Minibinder variants against a DUF411 domain-containing protein

The target is a DUF411 domain-containing protein from Synechococcales.

Target sequence: MTAYRTASCGCCKGWLDHLRANGFSVKDHVVADLEAVKSSLNVPGDLASCHTAKVAGFVIEGHVPAEAIDQLLRQRPAVVGIAVPGMPLGSPGMESSLRSESYTVYSFGRDGSRRTFLQIEA

Starting minibinder sequence: QNYIIESPSREIREILREAERYGLRDPSERERMRQILDILREEGLPFLVIIDLRNRQVIVIFRFKDGRMDWEVFPMDQ

Computed backbone of the complex, before any changes:
């Protein structure tokens, strides 16, 4: 699994640690232009988040839980990838003792259309 | 010593700007801190923000309505 970031940003360590704790080997790749990477991977602008990753030909955008990636790799649907828009409190790398929010993992296609892939309850 | 204590009345965006200046640059950590501070203010919970220059972290210490104390830690870049 490859995660992309710019040199000037942090590596979203909390999310990477979550994935590694759940059996993923993650290589951190520094790129000059993360927006160009997202564009080349067909990440829709309305689903774009702080980091982008790629696994087994799928795009993983944002704070996607390992559970959702496991489901994606199991089902192998005809999609470009899955995404969590924004940074919901309680998503991997966004933990707090104050609150956890429910949030949706979306799948998306080449045309940028999105569908509910997995609903995460608080 | 090596601590900066932010005024609890200061605007959250200014607190985050100060923390970023000292090394809080991970976008997820900055957003996590922003959301936590928003909740603390919305619910009227007492809190303190400490920029810990020695240990390269921001600490948000707060008290729940039942009086229990807790904290959140936000690592800064080296």
């Amino acid at each position: 699994m490859t995660a992309y970031r710019t040199a000037s940003c942090g590596c979203c360590k909390g999310w990477l640690d979550h994935l590694r704790a759940n059996g993923f080997s993650v290589k951190d790749h520094v790129v000059a232009d993360l927006e160009a990477v997202k564009s080349s991977l067909n990440v829709p602008g309305d689903l774009a988040s702080c980091h982008t990753a790629k696994v087994a030909g799928f795009v993983i955008e944002g704070h996607v839980p390992a559970e959702a990636i496991d489901q994606l790799l199991r089902q192998r649907p005809a999609v470009v990838g899955i995404a969590v828009p924004g940074m919901p409190l309680g998503s991997p790398g966004m933990e707090s003792s104050l609150r956890s929010e429910s949030y949706t993992v979306y799948s998306f296609g080449r045309d940028g259309s999105r569908r509910t892939f997995l609903q995460i309850e608080a | 010593q090596n601590y900066i204590i932010e005024s609890p009345s200061r605007e959250i965006r200014e607190i985050l700007r100060e923390a970023e200046r000292y090394g809080l640059r991970d976008p997820s950590e900055r957003e996590r801190m922003r959301q936590i501070l928003d909740i603390l203010r919305e619910e009227g919970l007492p809190f303190l923000v400490i920029i810990d220059l020695r240990n390269r972290q921001v600490i948000v210490i707060f008290r729940f309505k039942d009086g229990r104390m807790d904290w959140e830690v936000f690592p800064m870049d080296q």

All structures here, and all judgments of whether a mutation strengthens, weakens or preserves binding, are computed rather than measured.

The first variant is Glu31Gly/Glu42Thr, both in the binder's second helix. Glu31 rests against target Met87 and Met94, while Glu42 only grazes target Arg99. The variant is predicted to be a far weaker hit than the starting design. It has no reliable bound pose, so its contacts are unknown. Glycine removes the side chain that meets the methionines and tends to loosen helices, either of which could contribute.

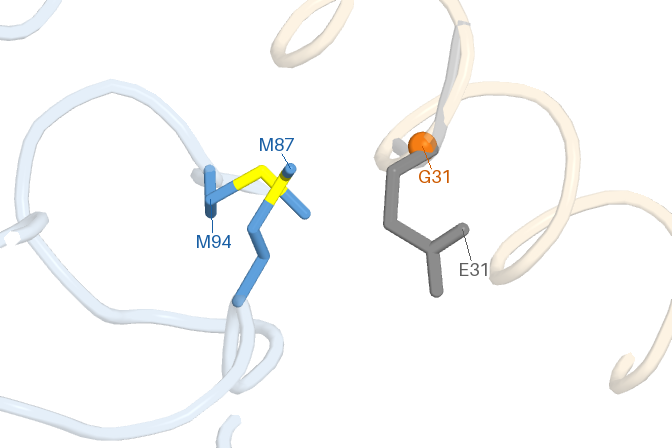
Glu31Gly laid onto the starting pose near target Met87 and Met94, with the old side chain gray, the new residue orange and target residues blue. These views use one predicted model apiece and draw its polar contacts as dashes; some don't hold up in repeat predictions, and the text doesn't count them.

Glu31Met/Asp70Leu changes the same helix position along with Asp70, which hydrogen-bonds from the binder's fourth strand to target Ser97. Against the starting design, predicted binding is far worse, and the variant cannot be placed with confidence. Methionine might seem to suit its nonpolar neighbours, but leucine cannot keep the side-chain bond to Ser97, and the two effects are inseparable here.

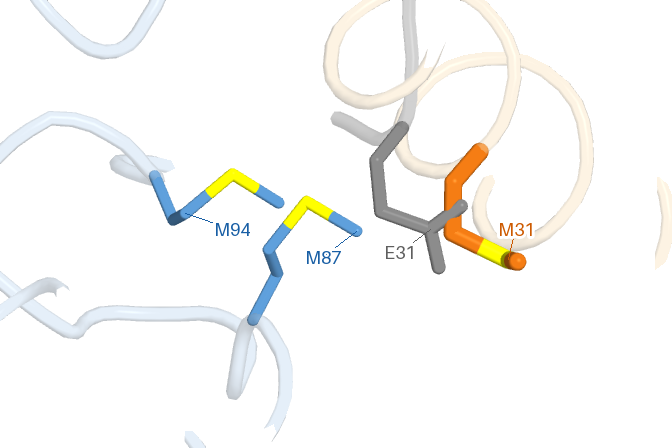
Glu31Met beside target Met87 and Met94.

Asp70Asn/Glu72Pro alters two fourth-strand residues that hydrogen-bond to target Ser97, with Glu72 also bonding to and lying against target Ser96. This variant is expected to associate far less readily than the starting design. No dependable pose emerges. Proline lacks a backbone amide hydrogen and may disrupt the strand as well as those polar contacts.

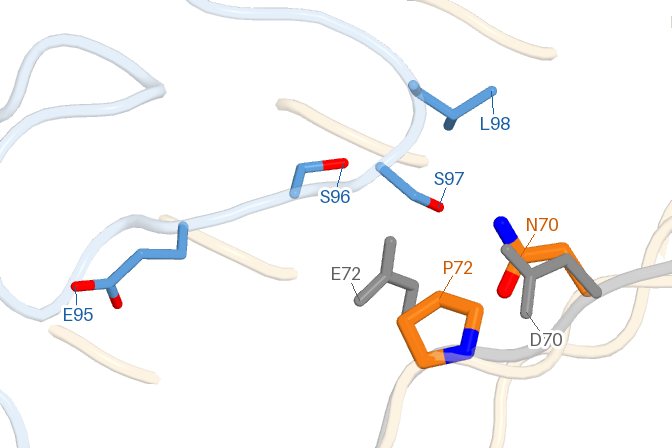
Asp70Asn/Glu72Pro overlaid on the starting pose, with target Glu95 through Leu98.

Arg25Gly/Asp26Lys falls in the binder loop before the second helix. Arg25 brushes target Cys9 and Gly10, and Asp26 meets target Gly10 and bonds to the backbone of target Lys13. The prediction is a much weaker hit than the starting design, with no trustworthy placement. Reversing the charge at 26 while adding a flexible glycine may unsettle this loop.

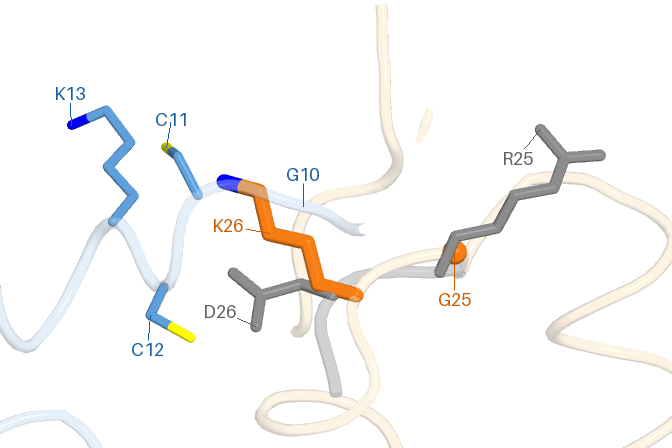
Arg25Gly/Asp26Lys overlaid on the starting pose, with target Gly10 through Lys13.

In Arg32Phe/Asp77Glu, the outgoing helix residue Arg32 lies against target Met94 and bonds to the backbone of target Glu95, while Asp77, near the binder's C terminus, has no steady contact. Computed binding is far better than for the starting design, and this variant becomes the current lead. Phe32 sits on target Leu89 and Met94, and Glu77 reaches target Ser8. Binder Asp26 gains a hydrogen bond to target Thr6 and packing on Ser8 and Cys9, although some contacts disappear, including the bond from binder Ser28 to target His63. An aromatic ring plausibly suits the nonpolar patch better than a charged group, but the longer reach at 77 may also help.

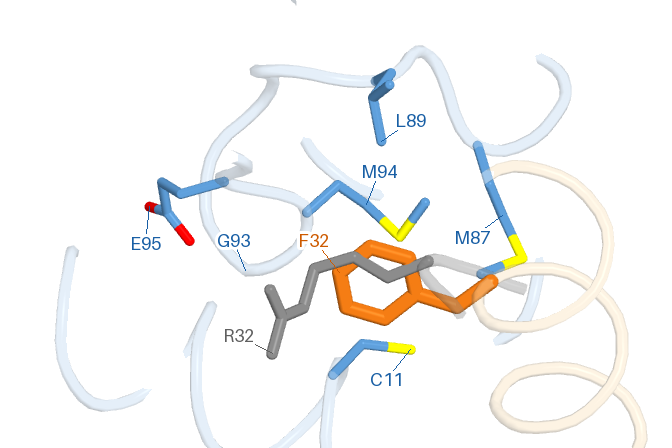
Arg32Phe among target Met87, Leu89, Met94 and Glu95.

Glu29Leu/Phe32Met replaces that ring on target Leu89 and Met94, together with helix residue Glu29, which bonds to the backbone of target Gly10 and Cys11. The variant is modelled as associating less readily than the current lead. Met32 keeps both nonpolar partners and adds target Cys11. Leu29 still touches Gly10 but loses the hydrogen bonds, and binder Asp26 and Ser28 bond to that backbone instead. The rearranged bonds may be a poor substitute, or flexible methionine may fit less snugly than a ring.

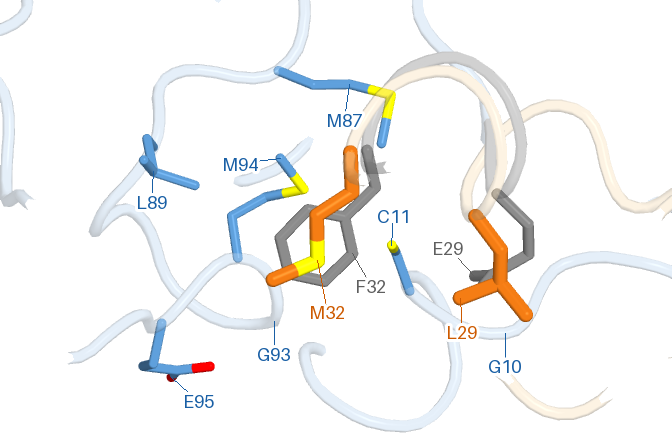
Glu29Leu/Phe32Met with target Gly10, Cys11, Leu89 and Met94.

Phe32Val/Glu77Asp shortens both the side chain on target Leu89 and Met94 and the one on target Ser8. It is predicted to be a far weaker hit than the current lead. Val32 touches target Met87 and Met94 but misses Leu89, and Asp77 scarcely reaches Ser8. Valine is small and less favorable in helices, so being nonpolar may not be enough at 32.

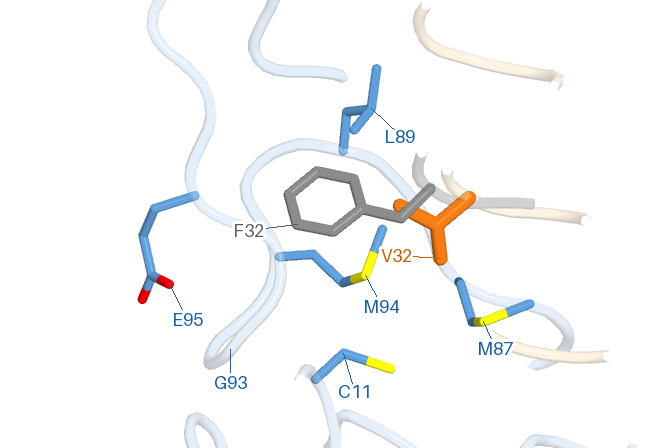
Phe32Val with target Met87, Leu89 and Met94.

Phe32Arg/Glu77Ser changes the same two contacts, returning arginine to the helix. Compared with the current lead, predicted binding is worse. Arg32 retains target Met94 without Leu89, and Ser77 only skims target Ser8. This fits a preference for phenylalanine at 32, glutamate at 77, or both.

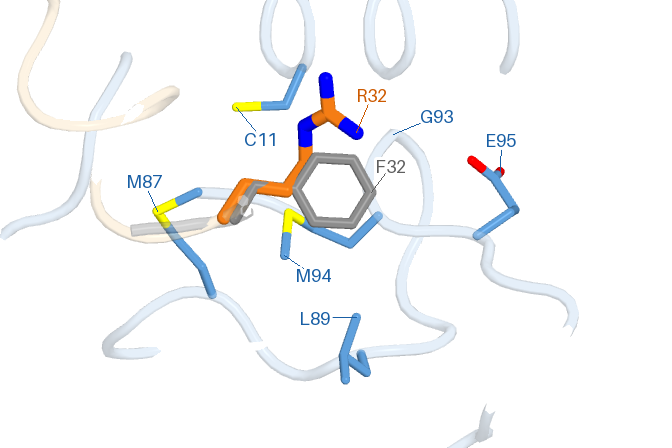
Phe32Arg with target Leu89, Met94 and Glu95.

Gln35Arg/Phe64Arg replaces a helix residue bonded to the backbone of target Met87 and a third-strand ring lying on target Ser97 and Leu98. The variant is expected to associate less readily than the current lead. Arg35 keeps the bond, adds packing on target Leu89 and forms a salt bridge with target Glu101, while Arg64 loses Leu98 and hardly meets Ser97. The lost nonpolar cover may outweigh the added contacts.

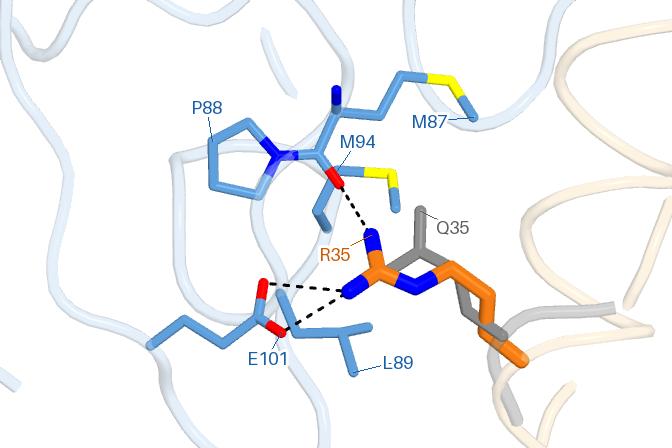
Gln35Arg with target Met87, Leu89 and Glu101.

Ile36Leu/Phe64Tyr alters two binder residues that meet target Leu98, one from the helix and one from the sheet, where Phe64 also touches target Ser97. The computed result is a far weaker hit than the current lead. There is no reliable pose to explain it. Both mutations are chemically mild, which suggests that the space around Leu98, or the binder's own packing, is sensitive to altered branching or an extra hydroxyl.

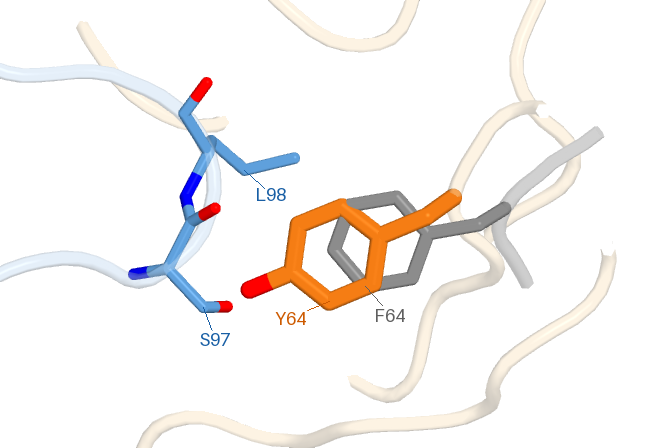
Phe64Tyr laid onto the current lead's pose beside target Ser97 and Leu98.

Glu42Leu/Phe62Ser changes Glu42, which in the current lead forms a salt bridge with target Arg99, and third-strand Phe62, which contacts target Leu98. Relative to the current lead, modelled binding is far worse, and the bound arrangement is uncertain. Leucine cannot pair with arginine's charge and serine cannot fill a ring's space, so both losses are plausible causes.

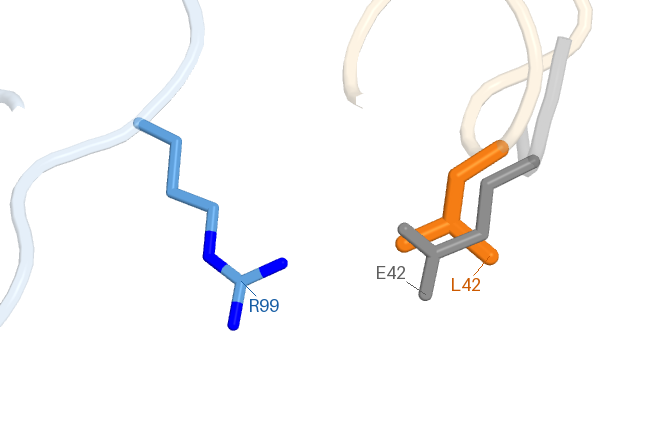
Glu42Leu beside target Arg99.

Ser28Ile/Gln35Lys lies within the second helix, where Ser28 sits against target Cys50 and Met87 and Gln35 bonds to the Met87 backbone. The variant is predicted to associate much less readily than the current lead. Ile28 keeps both partners and adds target Cys9, while Lys35 touches Met87 without the bond. Isoleucine may crowd a site suited to a small residue, or lysine's charge may be unwelcome on a nonpolar surface.

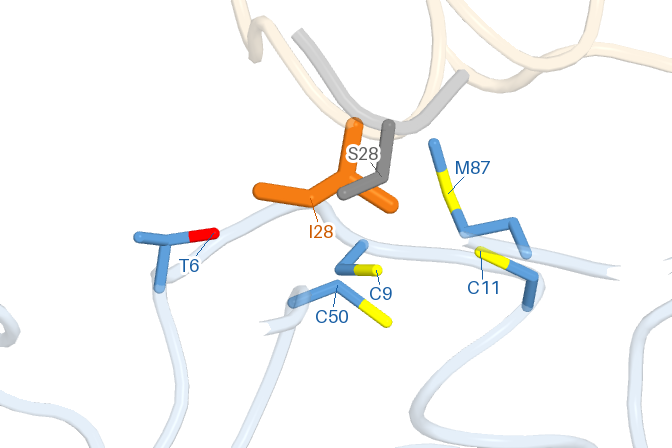
Ser28Ile among target Cys9, Cys50 and Met87.

Phe32Leu/Ile36Tyr changes neighbouring helix turns, with Phe32 on target Leu89 and Met94 and Ile36 on target Leu98. A far weaker hit than the current lead is expected. The variant finds no convincing pose. Tyrosine may be too bulky beside Leu98, and leucine may cover less of the patch than the ring does.

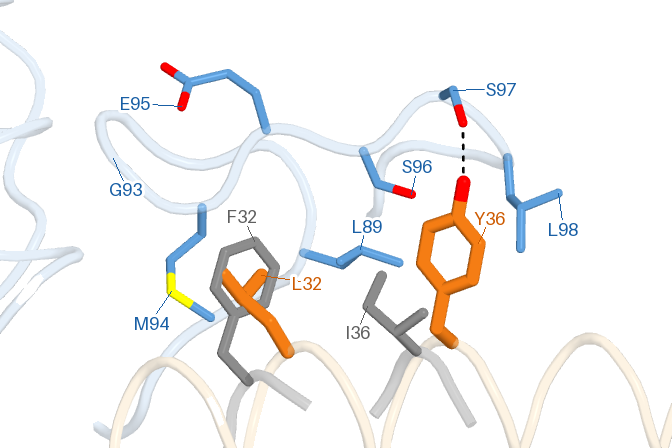
Phe32Leu/Ile36Tyr laid onto the current lead's pose, with target Leu89, Met94 and Leu98.

Glu31Phe/Glu42Gln replaces two binder acids, one against target Met87 and the other paired with target Arg99. Predicted binding comes out worse than the current lead's. Phe31 still meets Met87 but gains no partner, Gln42 only brushes Arg99, and binder Gln35 loses its bond to the Met87 backbone. The ring apparently offers too little to offset the lost polar contacts.

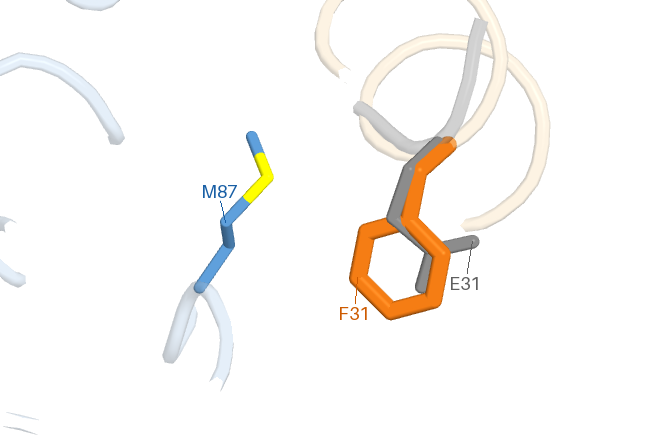
Glu31Phe beside target Met87.

Leu45Gly/Phe64Leu combines a binder loop residue at the fringe of target Leu98 with the ring covering target Ser97 and Leu98. The variant is computed to associate less readily than the current lead. Gly45 makes no lasting contact, and Leu64 keeps only Ser97. Reduced enclosure of Leu98 is again a likely cost, though glycine could also loosen the loop.

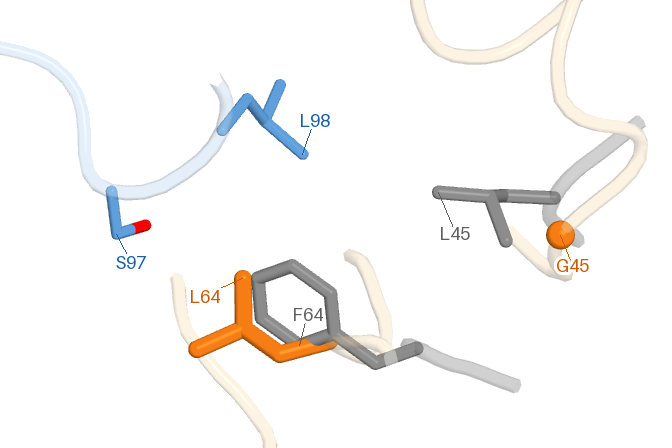
Leu45Gly/Phe64Leu with target Ser97 and Leu98.

In Glu29Gln/Glu72Asp, the outgoing Glu29 bonds to the backbone of target Gly10 and Cys11, while Glu72 in the current lead only skirts target Glu95, Ser96 and Ser97. The prediction is a weaker hit than the current lead. Gln29 touches Gly10 and Cys11 without those bonds, and Asp72 gains a bond to Ser96. Binder Asp26 trades its bond to target Thr6 for one to the Gly10 backbone. Both replacements tried at 29 lose the same bonds, suggesting that a carboxylate suits the backbone amides at the start of this target helix.

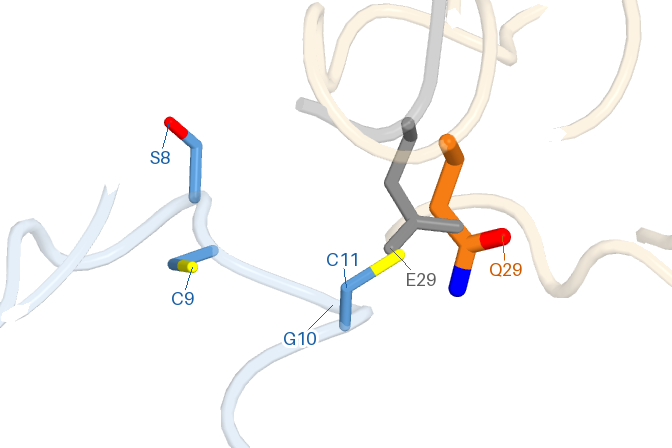
Glu29Gln with target Ser8 through Cys11.

Phe62Asn/Glu72His changes the binder's sheet, where Phe62 lies on target Leu98 and Glu72 lightly touches the target loop just before it. Against the current lead, computed binding is far worse. Asn62 hardly reaches Leu98, and His72 makes only glancing contacts. As with serine at 62, a small polar residue probably leaves a gap beside Leu98, although neither variant isolates that mutation.

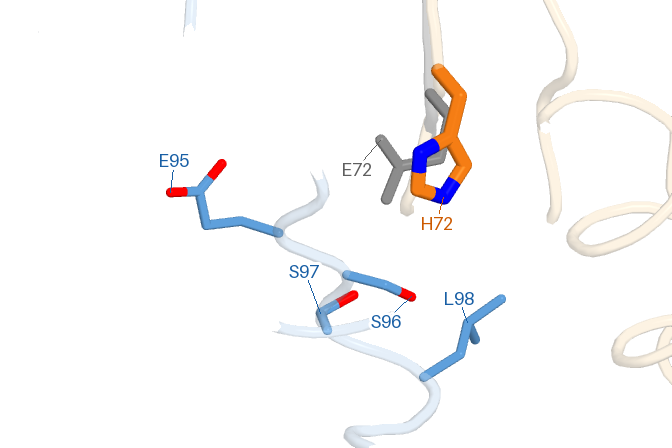
Glu72His with target Glu95 through Leu98.

Ile39Tyr/Glu77Ser replaces a helix residue resting on target Leu98 and Arg99 and the tail residue touching target Ser8. The variant is expected to associate far less readily than the current lead. Tyr39 keeps both partners, but binder Glu42 loses its salt bridge to Arg99, and Ser77 only grazes Ser8. Binder Asp26 and Ser28 also lose their bond to target Thr6 and packing on target Cys50, respectively. Glu77Ser accompanies a smaller decline when paired with Phe32Arg, so the bulky tyrosine may be shifting the interface.

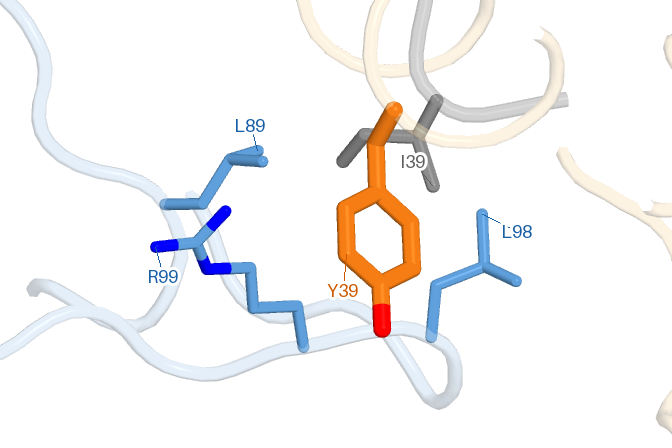
Ile39Tyr with target Leu89, Leu98 and Arg99.

Asp26Asn/Gln35Met changes the loop residue that bonds to target Thr6 and lies on target Ser8 and Cys9, plus the helix residue bonded to the backbone of target Met87. It is predicted to be a stronger hit than the current lead and takes its place. Asn26 keeps its contacts and adds a hydrogen bond to the backbone of target Ala7, plausibly because its amide can donate one where aspartate cannot. Met35 gives up the backbone bond and settles on target Leu89 and Met94, alongside binder Phe32. Either the added bond or the broader nonpolar cover could account for the gain.

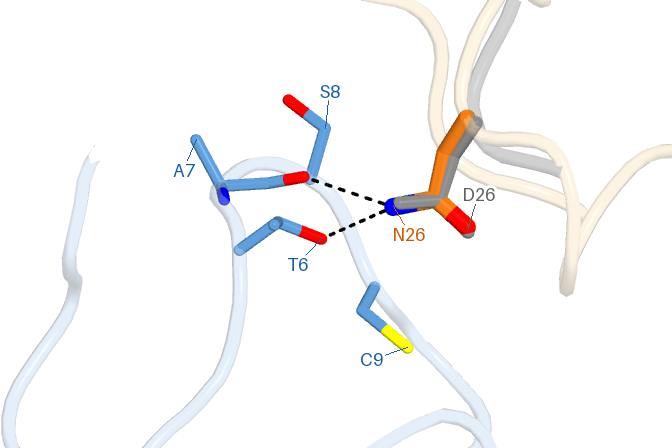
Asp26Asn with target Thr6, Ala7, Ser8 and Cys9.

The best design overall carries Asp26Asn/Arg32Phe/Gln35Met/Asp77Glu. Its predicted binding is far better than the starting design's, and its interface is modelled with confidence.

Final sequence: QNYIIESPSREIREILREAERYGLRNPSEREFMRMILDILREEGLPFLVIIDLRNRQVIVIFRFKDGRMDWEVFPMEQ

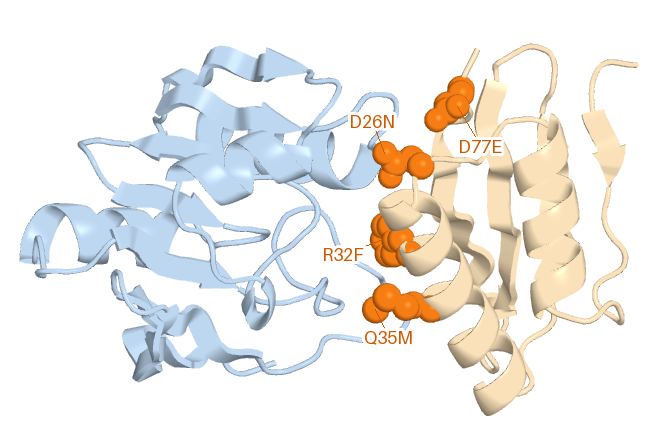
The final complex, with the target pale blue, the binder pale orange and the side chains that differ from the start as orange spheres.

The predictions favor a binder that covers two nonpolar sites on the target, although every variant pairs two mutations, so preferences at single positions remain inferences. Target Leu89 and Met94 are best served by large, uncharged side chains, here binder Phe32 and Met35. Target Leu98 is best enclosed by binder Ile36, Ile39 and Leu40 from the helix and Phe62 and Phe64 from the sheet.

Around these sites, the favored binder has an amide at 26 for target Thr6 and Ala7, a small residue at 28 against target Cys50 and Met87, and a carboxylate at 29 for the backbone of target Gly10 and Cys11. It keeps acids at 42 and 43 for target Arg99, with Glu31 on target Met87, Asp70 on target Ser97 and glutamate at 77, whose contact with target Ser8 is not evident in the final model. The predictions argue against small or polar replacements for the binder's interface phenylalanines, tyrosine around target Leu98, positive charge at binder positions 26 and 35, and glycine or proline in the contacting helix and strands. An added contact is a poor guide by itself, since several variants gain one and still lose predicted affinity.